# A minibinder against a Streptomyces I36 protein

The target is a Streptomyces protein of peptidase inhibitor family I36, or possibly one domain of it.

Target sequence: MTSIKIRTFAVALATIGATTLTASSAQAAQQGYDCDTGYVCFYSGPNGTGTRCAWLVDDPDWQGGNIQCNAFSVPRSIYNMGVAGYPDHIAYYQETDYVNRKGCTAPGQYGNLAGTYSIRSHKWHRSC

Starting minibinder, 77 residues: QVEMSPAAKELARELAKEAPPDLAKELRKIANGEMSPEPKAQSKFFKAVAKAELTPEQKEQVEEIIEDLREWVALNQ

Co-folded model of the target and the binder:
């Protein structure tokens, strides 16, 4: 088998030093993550488990407005299926209207969050 | 229900003339008012974008369409 492993990055999440991971959609799915291309998905449990909330768009208030995710306020995991080369990074914030940034993911990244803070908004950006 | 802007539809129509076949098909749906806001239809559009090889100008045009598309989807959910 001499084929080049195609451009998919598949890194085991449980690495020493809490390394930021990049993974293929196939590997994320094997680990239990389910998120449509173009979307960001947050999950109430670790490793893509529990209740899922999915957004194609920004959300200035997870608990209000036209798009809501009020099934949980403290996400435990995330999968960013944003399309690379466009606004494709997801920053997430403890307060409404993109205040108090708690973290940011690049397109293709998935993994567990600390689980020690609530999130009330998120926004697509070109970079972290 | 809110329609996508005439500007976005026209941009999609022009870009479809030069885009790769899969992306051109999706862009024509936007141009003709036939795009669905449902997640599977949106994901199909974004898959076509992800595999397209575009010039920097075409990428900027797609980004403008994506901004309008995202706002439109939010208004129709």
């Amino acid at each position: 088998m001499t084929s080049i492993k195609i451009r998919t990055f598949a890194v085991a999440l449980a690495t020493i030093g809490a390394t930021t991971l990049t993974a293929s959609s196939a590997q994320a799915a094997q680990q239990g993550y389910d998120c449509d291309t173009g979307y960001v998905c947050f999950y109430s449990g670790p490793n893509g488990t529990g209740t899922r909330c999915a957004w194609l768009v920004d959300d200035p208030d997870w608990q209000g407005g036209n798009i809501q995710c009020n099934a949980f306020s403290v996400p435990r995991s995330i999968y960013n299926m944003g399309v690379a080369g466009y606004p494709d990074h997801i920053a997430y914030y403890q307060e409404t209207d993109y205040v108090n940034r708690k973290g940011c993911t690049a397109p293709g990244q998935y993994g567990n969050l600390a689980g020690t803070y609530s999130i009330r908004s998120h926004k697509w950006h070109r970079s972290c | 229900q809110v329609e996508m802007s005439p500007a976005a539809k026209e941009l999609a129509r022009e870009l479809a003339k030069e885009a790769p076949p899969d992306l051109a098909k999706e862009l024509r749906k936007i141009a003709n008012g036939e795009m669905s806001p449902e997640p599977k239809a949106q994901s199909k559009f974004f898959k076509a974008v992800a595999k397209a090889e575009l010039t920097p100008e075409q990428k900027e045009q797609v980004e403008e369409i994506i901004e309008d598309l995202r706002e439109w989807v939010a208004l129709n959910q």

The site is mostly loops. It offers nonpolar surface at target L56, V57, V83 and P87, aromatic rings at Y39, Y86 and W124, and charges at D36 and R126. The binder faces it with helices 3 and 4.

Nothing here is measured in a laboratory: structures and effects alike are computed. Each mutant is made from, and compared with, the parent, the best binder so far.

## The helical face and its surroundings

The first mutant is E67A+A74I+Q77E. Binder E67 grazes target R126, A74 rests on target V57, and Q77 on target I67. This variant is predicted to bind about the same, so the parent stays. I74 and E77 keep those partners while A67 has none, suggesting some tolerance at this end of helix 4.

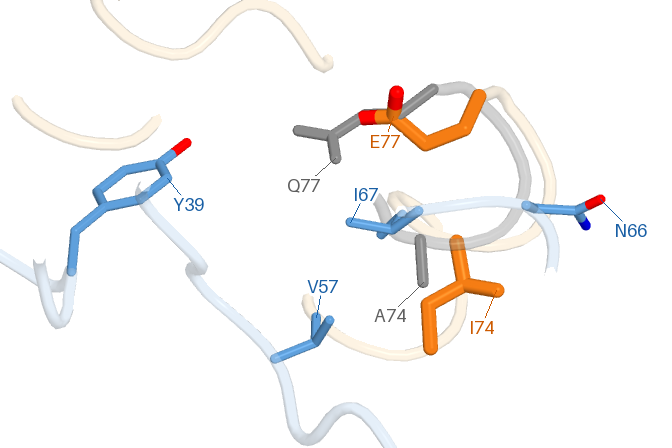
A74I+Q77E near target Y39, V57, N66 and I67, with old side chains gray, new ones orange and target residues blue. Each close-up shows one of several predicted models, with close polar atoms joined by dashes; a bond that most other predictions lack is treated as absent in the text.

In S43A+V49Q+K59G, the original S43 hydrogen-bonds to the backbone of target T37, while V49 lies against target Y86 and K59 brushes it. These mutations greatly weaken predicted binding and are dropped. No reliable pose emerges. Losing the hydroxyl, making a nonpolar contact polar or loosening a helix with glycine could each be responsible.

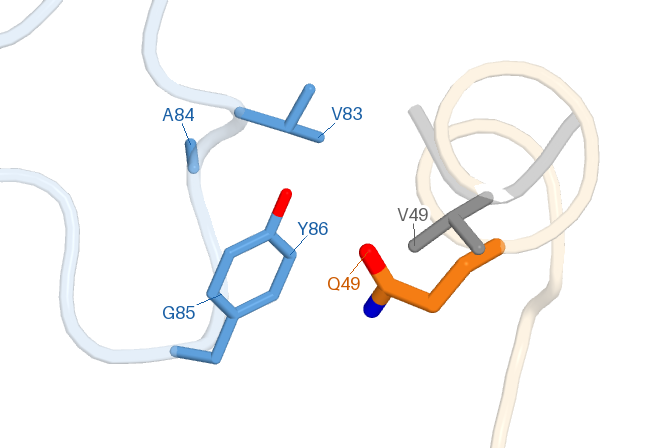
V49Q beside target V83, A84, G85 and Y86.

P37L replaces a loop proline that has no lasting contact with the target. With P37L, the modelled association seems to improve, and this mutant becomes the parent. Leucine finds no steady partner either, so contacts do not explain the gain.

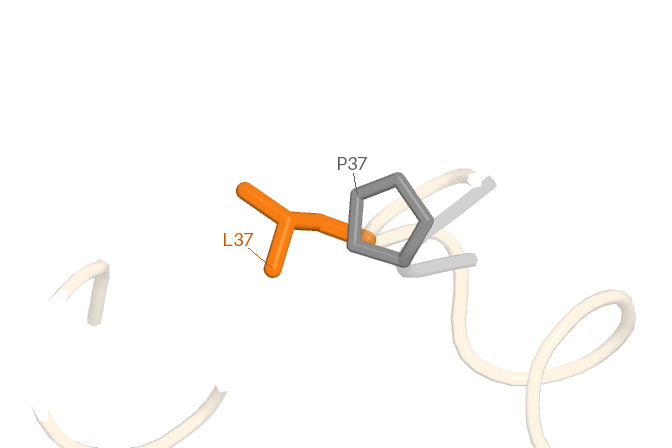
P37L, with no target residue near enough to draw.

E10K reverses a charge on helix 1, outside the interface. The prediction classes this mutant as affinity-neutral, and it is not kept. The lysine also stays off the target, probably why its charge matters little.

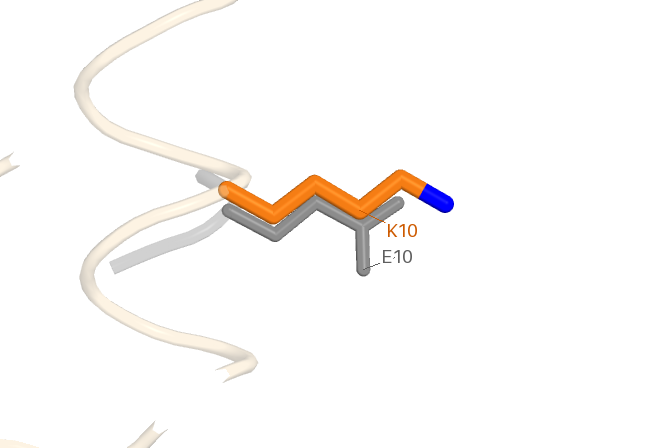
E10K, with no target residue in drawing range.

## Helix 4 and the start of helix 3

E67D+R70G shortens the acid that skims target R126 and removes an arginine that hydrogen-bonds to the backbones of target L56 and P87 and lies against V57 and W124. Here the takeaway is that predicted binding improves, and both mutations enter the parent. D67 has no steady partner, and G70 only grazes target L56 and V57. Helix 3 trades contacts, gaining P39 on target D36, S43 on target T37 and a hydrogen bond from Q42 to target Y39. Removing the long side chain may let the binder settle differently.

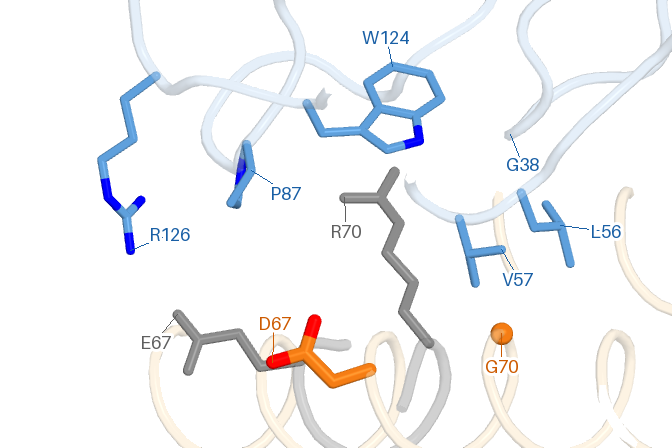
E67D+R70G among target L56, V57, P87, W124 and R126.

A74L+Q77T alters an alanine lightly touching target V57 and N66, and a glutamine now without a partner. This variant is predicted to bind far worse and is discarded. L74 makes a backbone hydrogen bond to target N66, and T77 brushes target N66 and I67. These contacts leave the loss unexplained, and bulk alone is a doubtful cause, since I74 is tolerated in the first mutant.

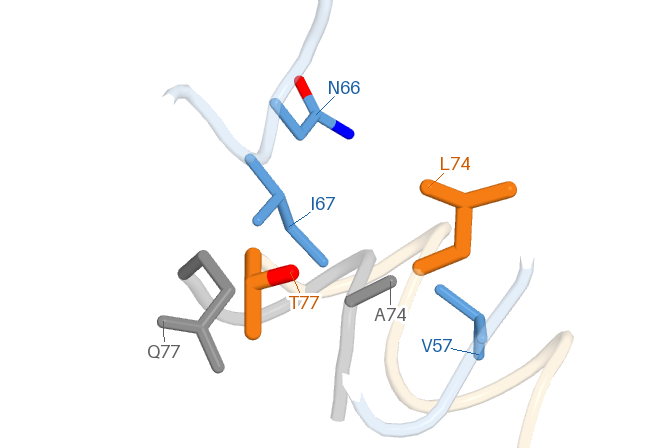
A74L+Q77T beside target V57, N66 and I67.

E63D shortens a glutamate that lies on target Y86 and P87 and forms a salt bridge with R126. The mutation sharply weakens computed binding, so E63 stays. Aspartate keeps target Y86 and the salt bridge but loses P87, suggesting that charge alone is not enough here.

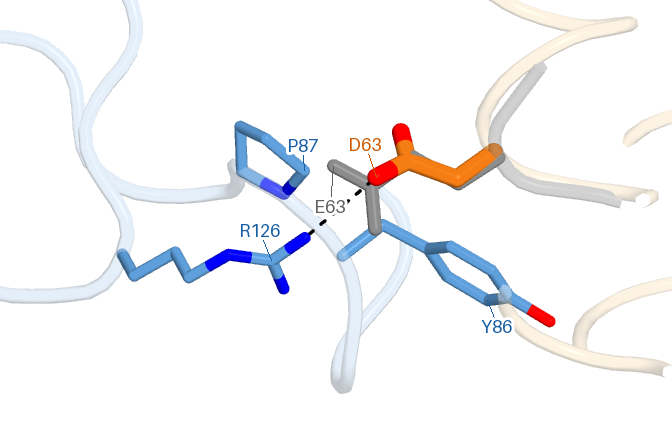
E63D with target Y86, P87 and R126.

In Q42K+L75H, the old Q42 hydrogen-bonds to target Y39 and L75 skims target N66. With this pair, the modelled association seems to deteriorate greatly, and the parent stands. K42 moves to target L56, H75 still skims target N66, and binder P39 and S43 lose packing. Disturbance of helix 3 is the likelier cause, though neither mutation is tested alone.

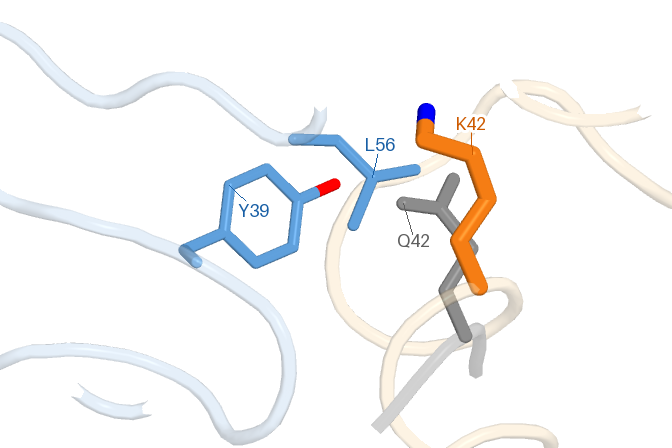
Q42K near target Y39 and L56.

Next is P39D+S43L+L54M. Binder P39 sits on target D36 and Y39, S43 hydrogen-bonds to target T37, and L54 grazes target Y86. The mutant is classed as strongly affinity-reducing in the prediction and is dropped. The binder cannot be placed reliably. An acid near target D36, or leucine replacing a small hydrogen-bond donor, might be at fault.

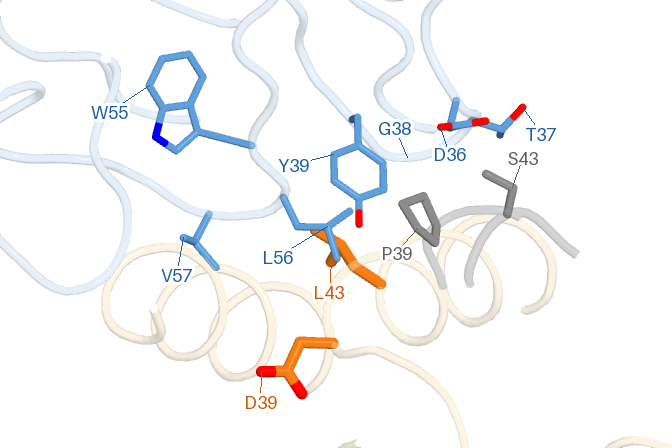
P39D+S43L laid onto the parent's pose, near target D36, T37, Y39 and L56.

G70R restores arginine where glycine just reaches target L56 and V57. The takeaway is that predicted binding deteriorates steeply, so glycine stays. Arginine regains its backbone hydrogen bonds and its packing on target V57 and W124, while binder P39 loses target D36 and S43 loses packing on target T37. In this parent, its contacts apparently come at a cost to helix 3.

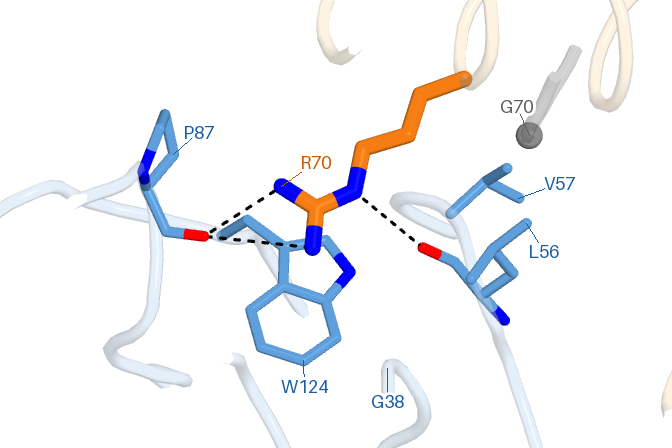
G70R among target L56, V57, P87 and W124.

V62L+E71Y enlarges a valine resting on target Y86 and a glutamate brushing target V57. This variant is expected to bind far worse and is set aside. L62 still meets target Y86, and Y71 now presses on target V57. Crowding is possible, but the contacts give no clear explanation.

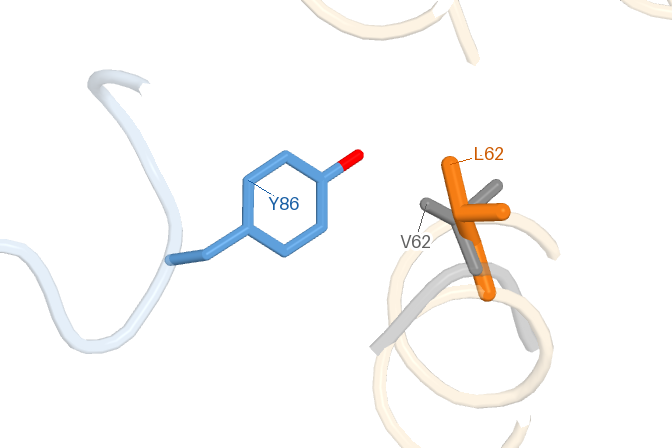
V62L against target Y86.

In A41D+E63S+G70R, the old A41 has no partner, E63 engages target Y86, P87 and R126, and G70 skims target L56 and V57. The combination strengthens predicted binding and becomes the parent. The pose shifts: D41 stays free, S63 rests on target P87, and R70 remakes its earlier contacts. Binder P39 and K40 let go, A50 meets target V83, and salt bridges join K47 to target D36 and E60 to target R126. Since G70R alone fares badly, its companions probably allow a pose that suits arginine.

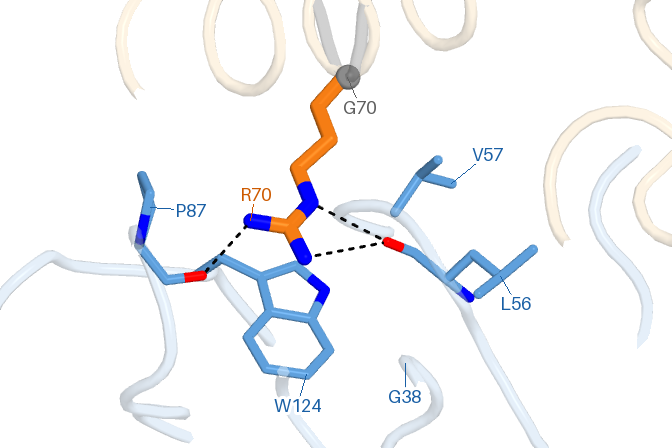
G70R with the old binder laid onto the new pose, among target L56, V57, P87 and W124.

## The middle of helix 3

K47N+V49D changes the lysine that pairs with target D36 and leans on T37, along with the valine on target Y86. With these mutations, the computed association seems to deteriorate severely, and neither is kept. N47 hydrogen-bonds to target T37, while D49 leaves target Y86 and hardly reaches V83. Both the lost salt bridge and a charge beside nonpolar surface may contribute.

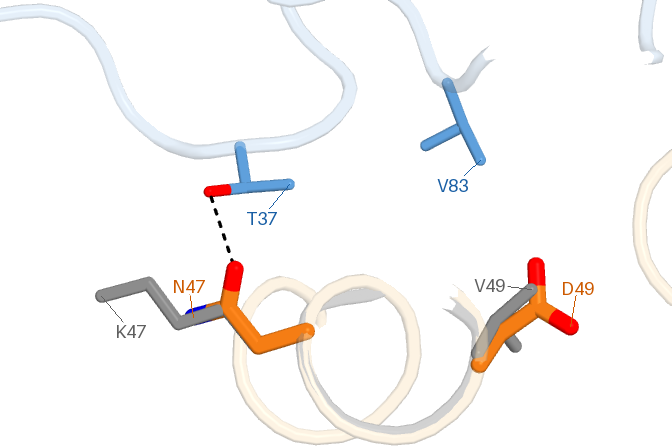
K47N+V49D near target T37 and V83, with the old binder laid onto the new pose.

F46L replaces the ring lying across target L56 and V83. Its predicted class is strongly affinity-reducing, so the parent stays. Leucine touches target T37 and V83 but loses L56, and the salt bridge from binder K47 disappears. The smaller side chain probably cannot span this patch.

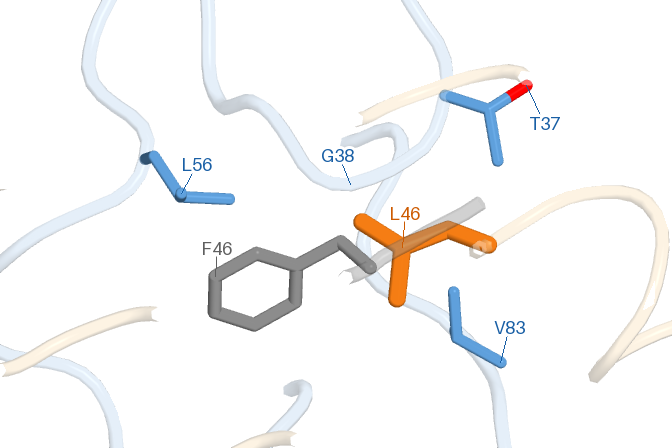
F46L with target T37, G38, L56 and V83.

F46Q puts a polar amide in place of the same ring on target L56 and V83. The takeaway is that modelled binding deteriorates greatly, and F46 is retained. Glutamine scarcely reaches either partner. Together with leucine, this suggests a need for a broad, nonpolar side chain.

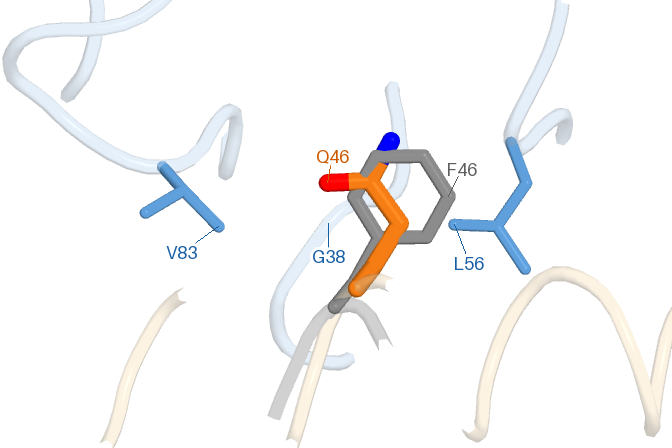
F46Q with target G38, L56 and V83.

## The C-terminal half of helix 4

L54S+R70L changes a loop leucine grazing target Y86 and the arginine engaging target L56, V57, P87 and W124. This variant is predicted to bind far worse and is dropped. It yields no dependable pose. Leucine cannot make arginine's side-chain hydrogen bonds, which may matter in this parent, though the glycine parent does without them and L54S could also contribute.

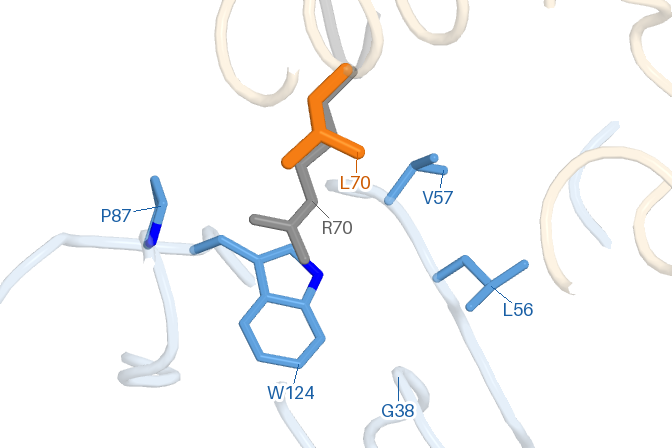
R70L laid onto the parent's pose, among target L56, V57, P87 and W124.

N76F replaces an asparagine that only brushes target N66. The mutation greatly weakens expected binding and is not kept. Phenylalanine touches that residue just as lightly, so local contacts do not explain the loss. The salt bridges from binder K47 and E60 vanish, hinting at an indirect effect on the pose.

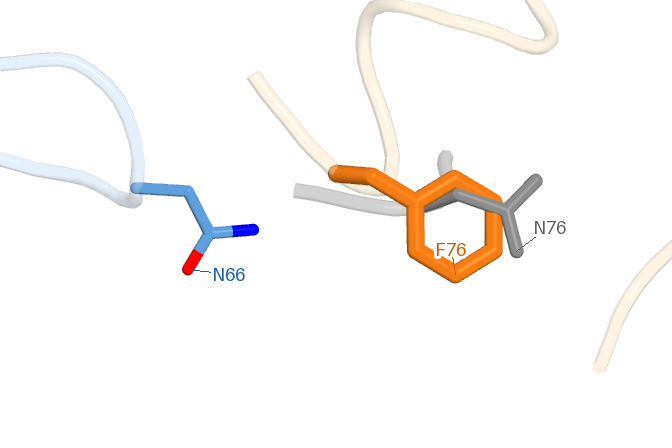
N76F near target N66, with the old binder laid onto the new pose.

D67L+V73A replaces an aspartate now paired with target R126 and a valine on target V57. With this pair, the predicted association seems to hold, and the parent is unchanged. L67 rests on target P87 and A73 keeps target V57. Binder E64 picks up a salt bridge to target R126, which may compensate.

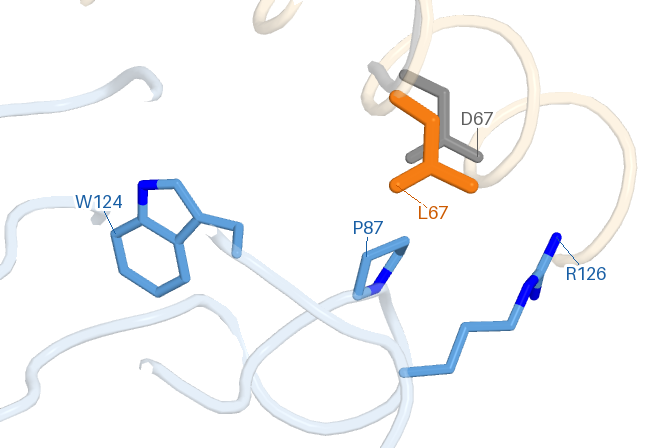
D67L beside target P87, W124 and R126.

## What this target wants

The best design carries P37L+A41D+E63S+E67D, with R70 restored, and is predicted to bind far better than the start.

Its sequence: QVEMSPAAKELARELAKEAPPDLAKELRKIANGEMSLEPKDQSKFFKAVAKAELTPEQKEQVSEIIDDLREWVALNQ

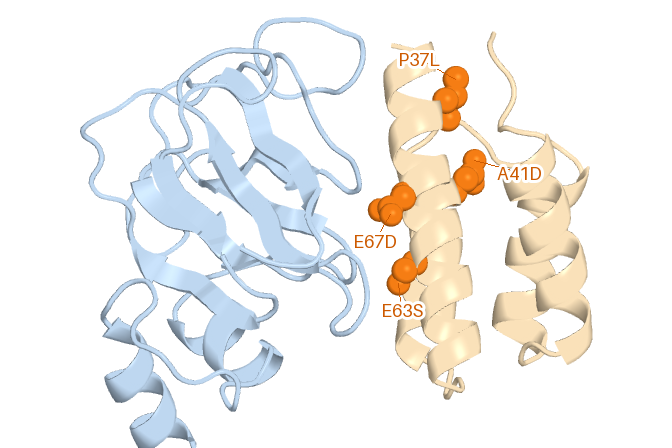
The whole final complex, with the target pale blue, the binder pale orange and side chains that differ from the start as orange spheres.

The predictions favor a nonpolar center. The clearest case is the aromatic binder F46 over target L56 and V83. Around it, binder V49, V62 and I66 lie against target Y86, A50 meets target V83, and V73 meets target V57. At binder position 63, the favored designs keep contact with target P87, through glutamate or, in the shifted pose, serine.

Around that center they favor complementary charges: binder K47 opposite target D36, and acids such as E60 and D67 near target R126, though D67 appears replaceable. Binder R70 hydrogen-bonds to the target backbone, but its value depends on the surrounding sequence. Leucine is favored at binder position 37 without any steady contact.

The predictions argue against smaller or polar replacements for binder F46, aspartate at 63 and phenylalanine at 76. Less certainly, because they come only in combinations, they also disfavor polar residues at binder position 49 and the loss of S43 or K47.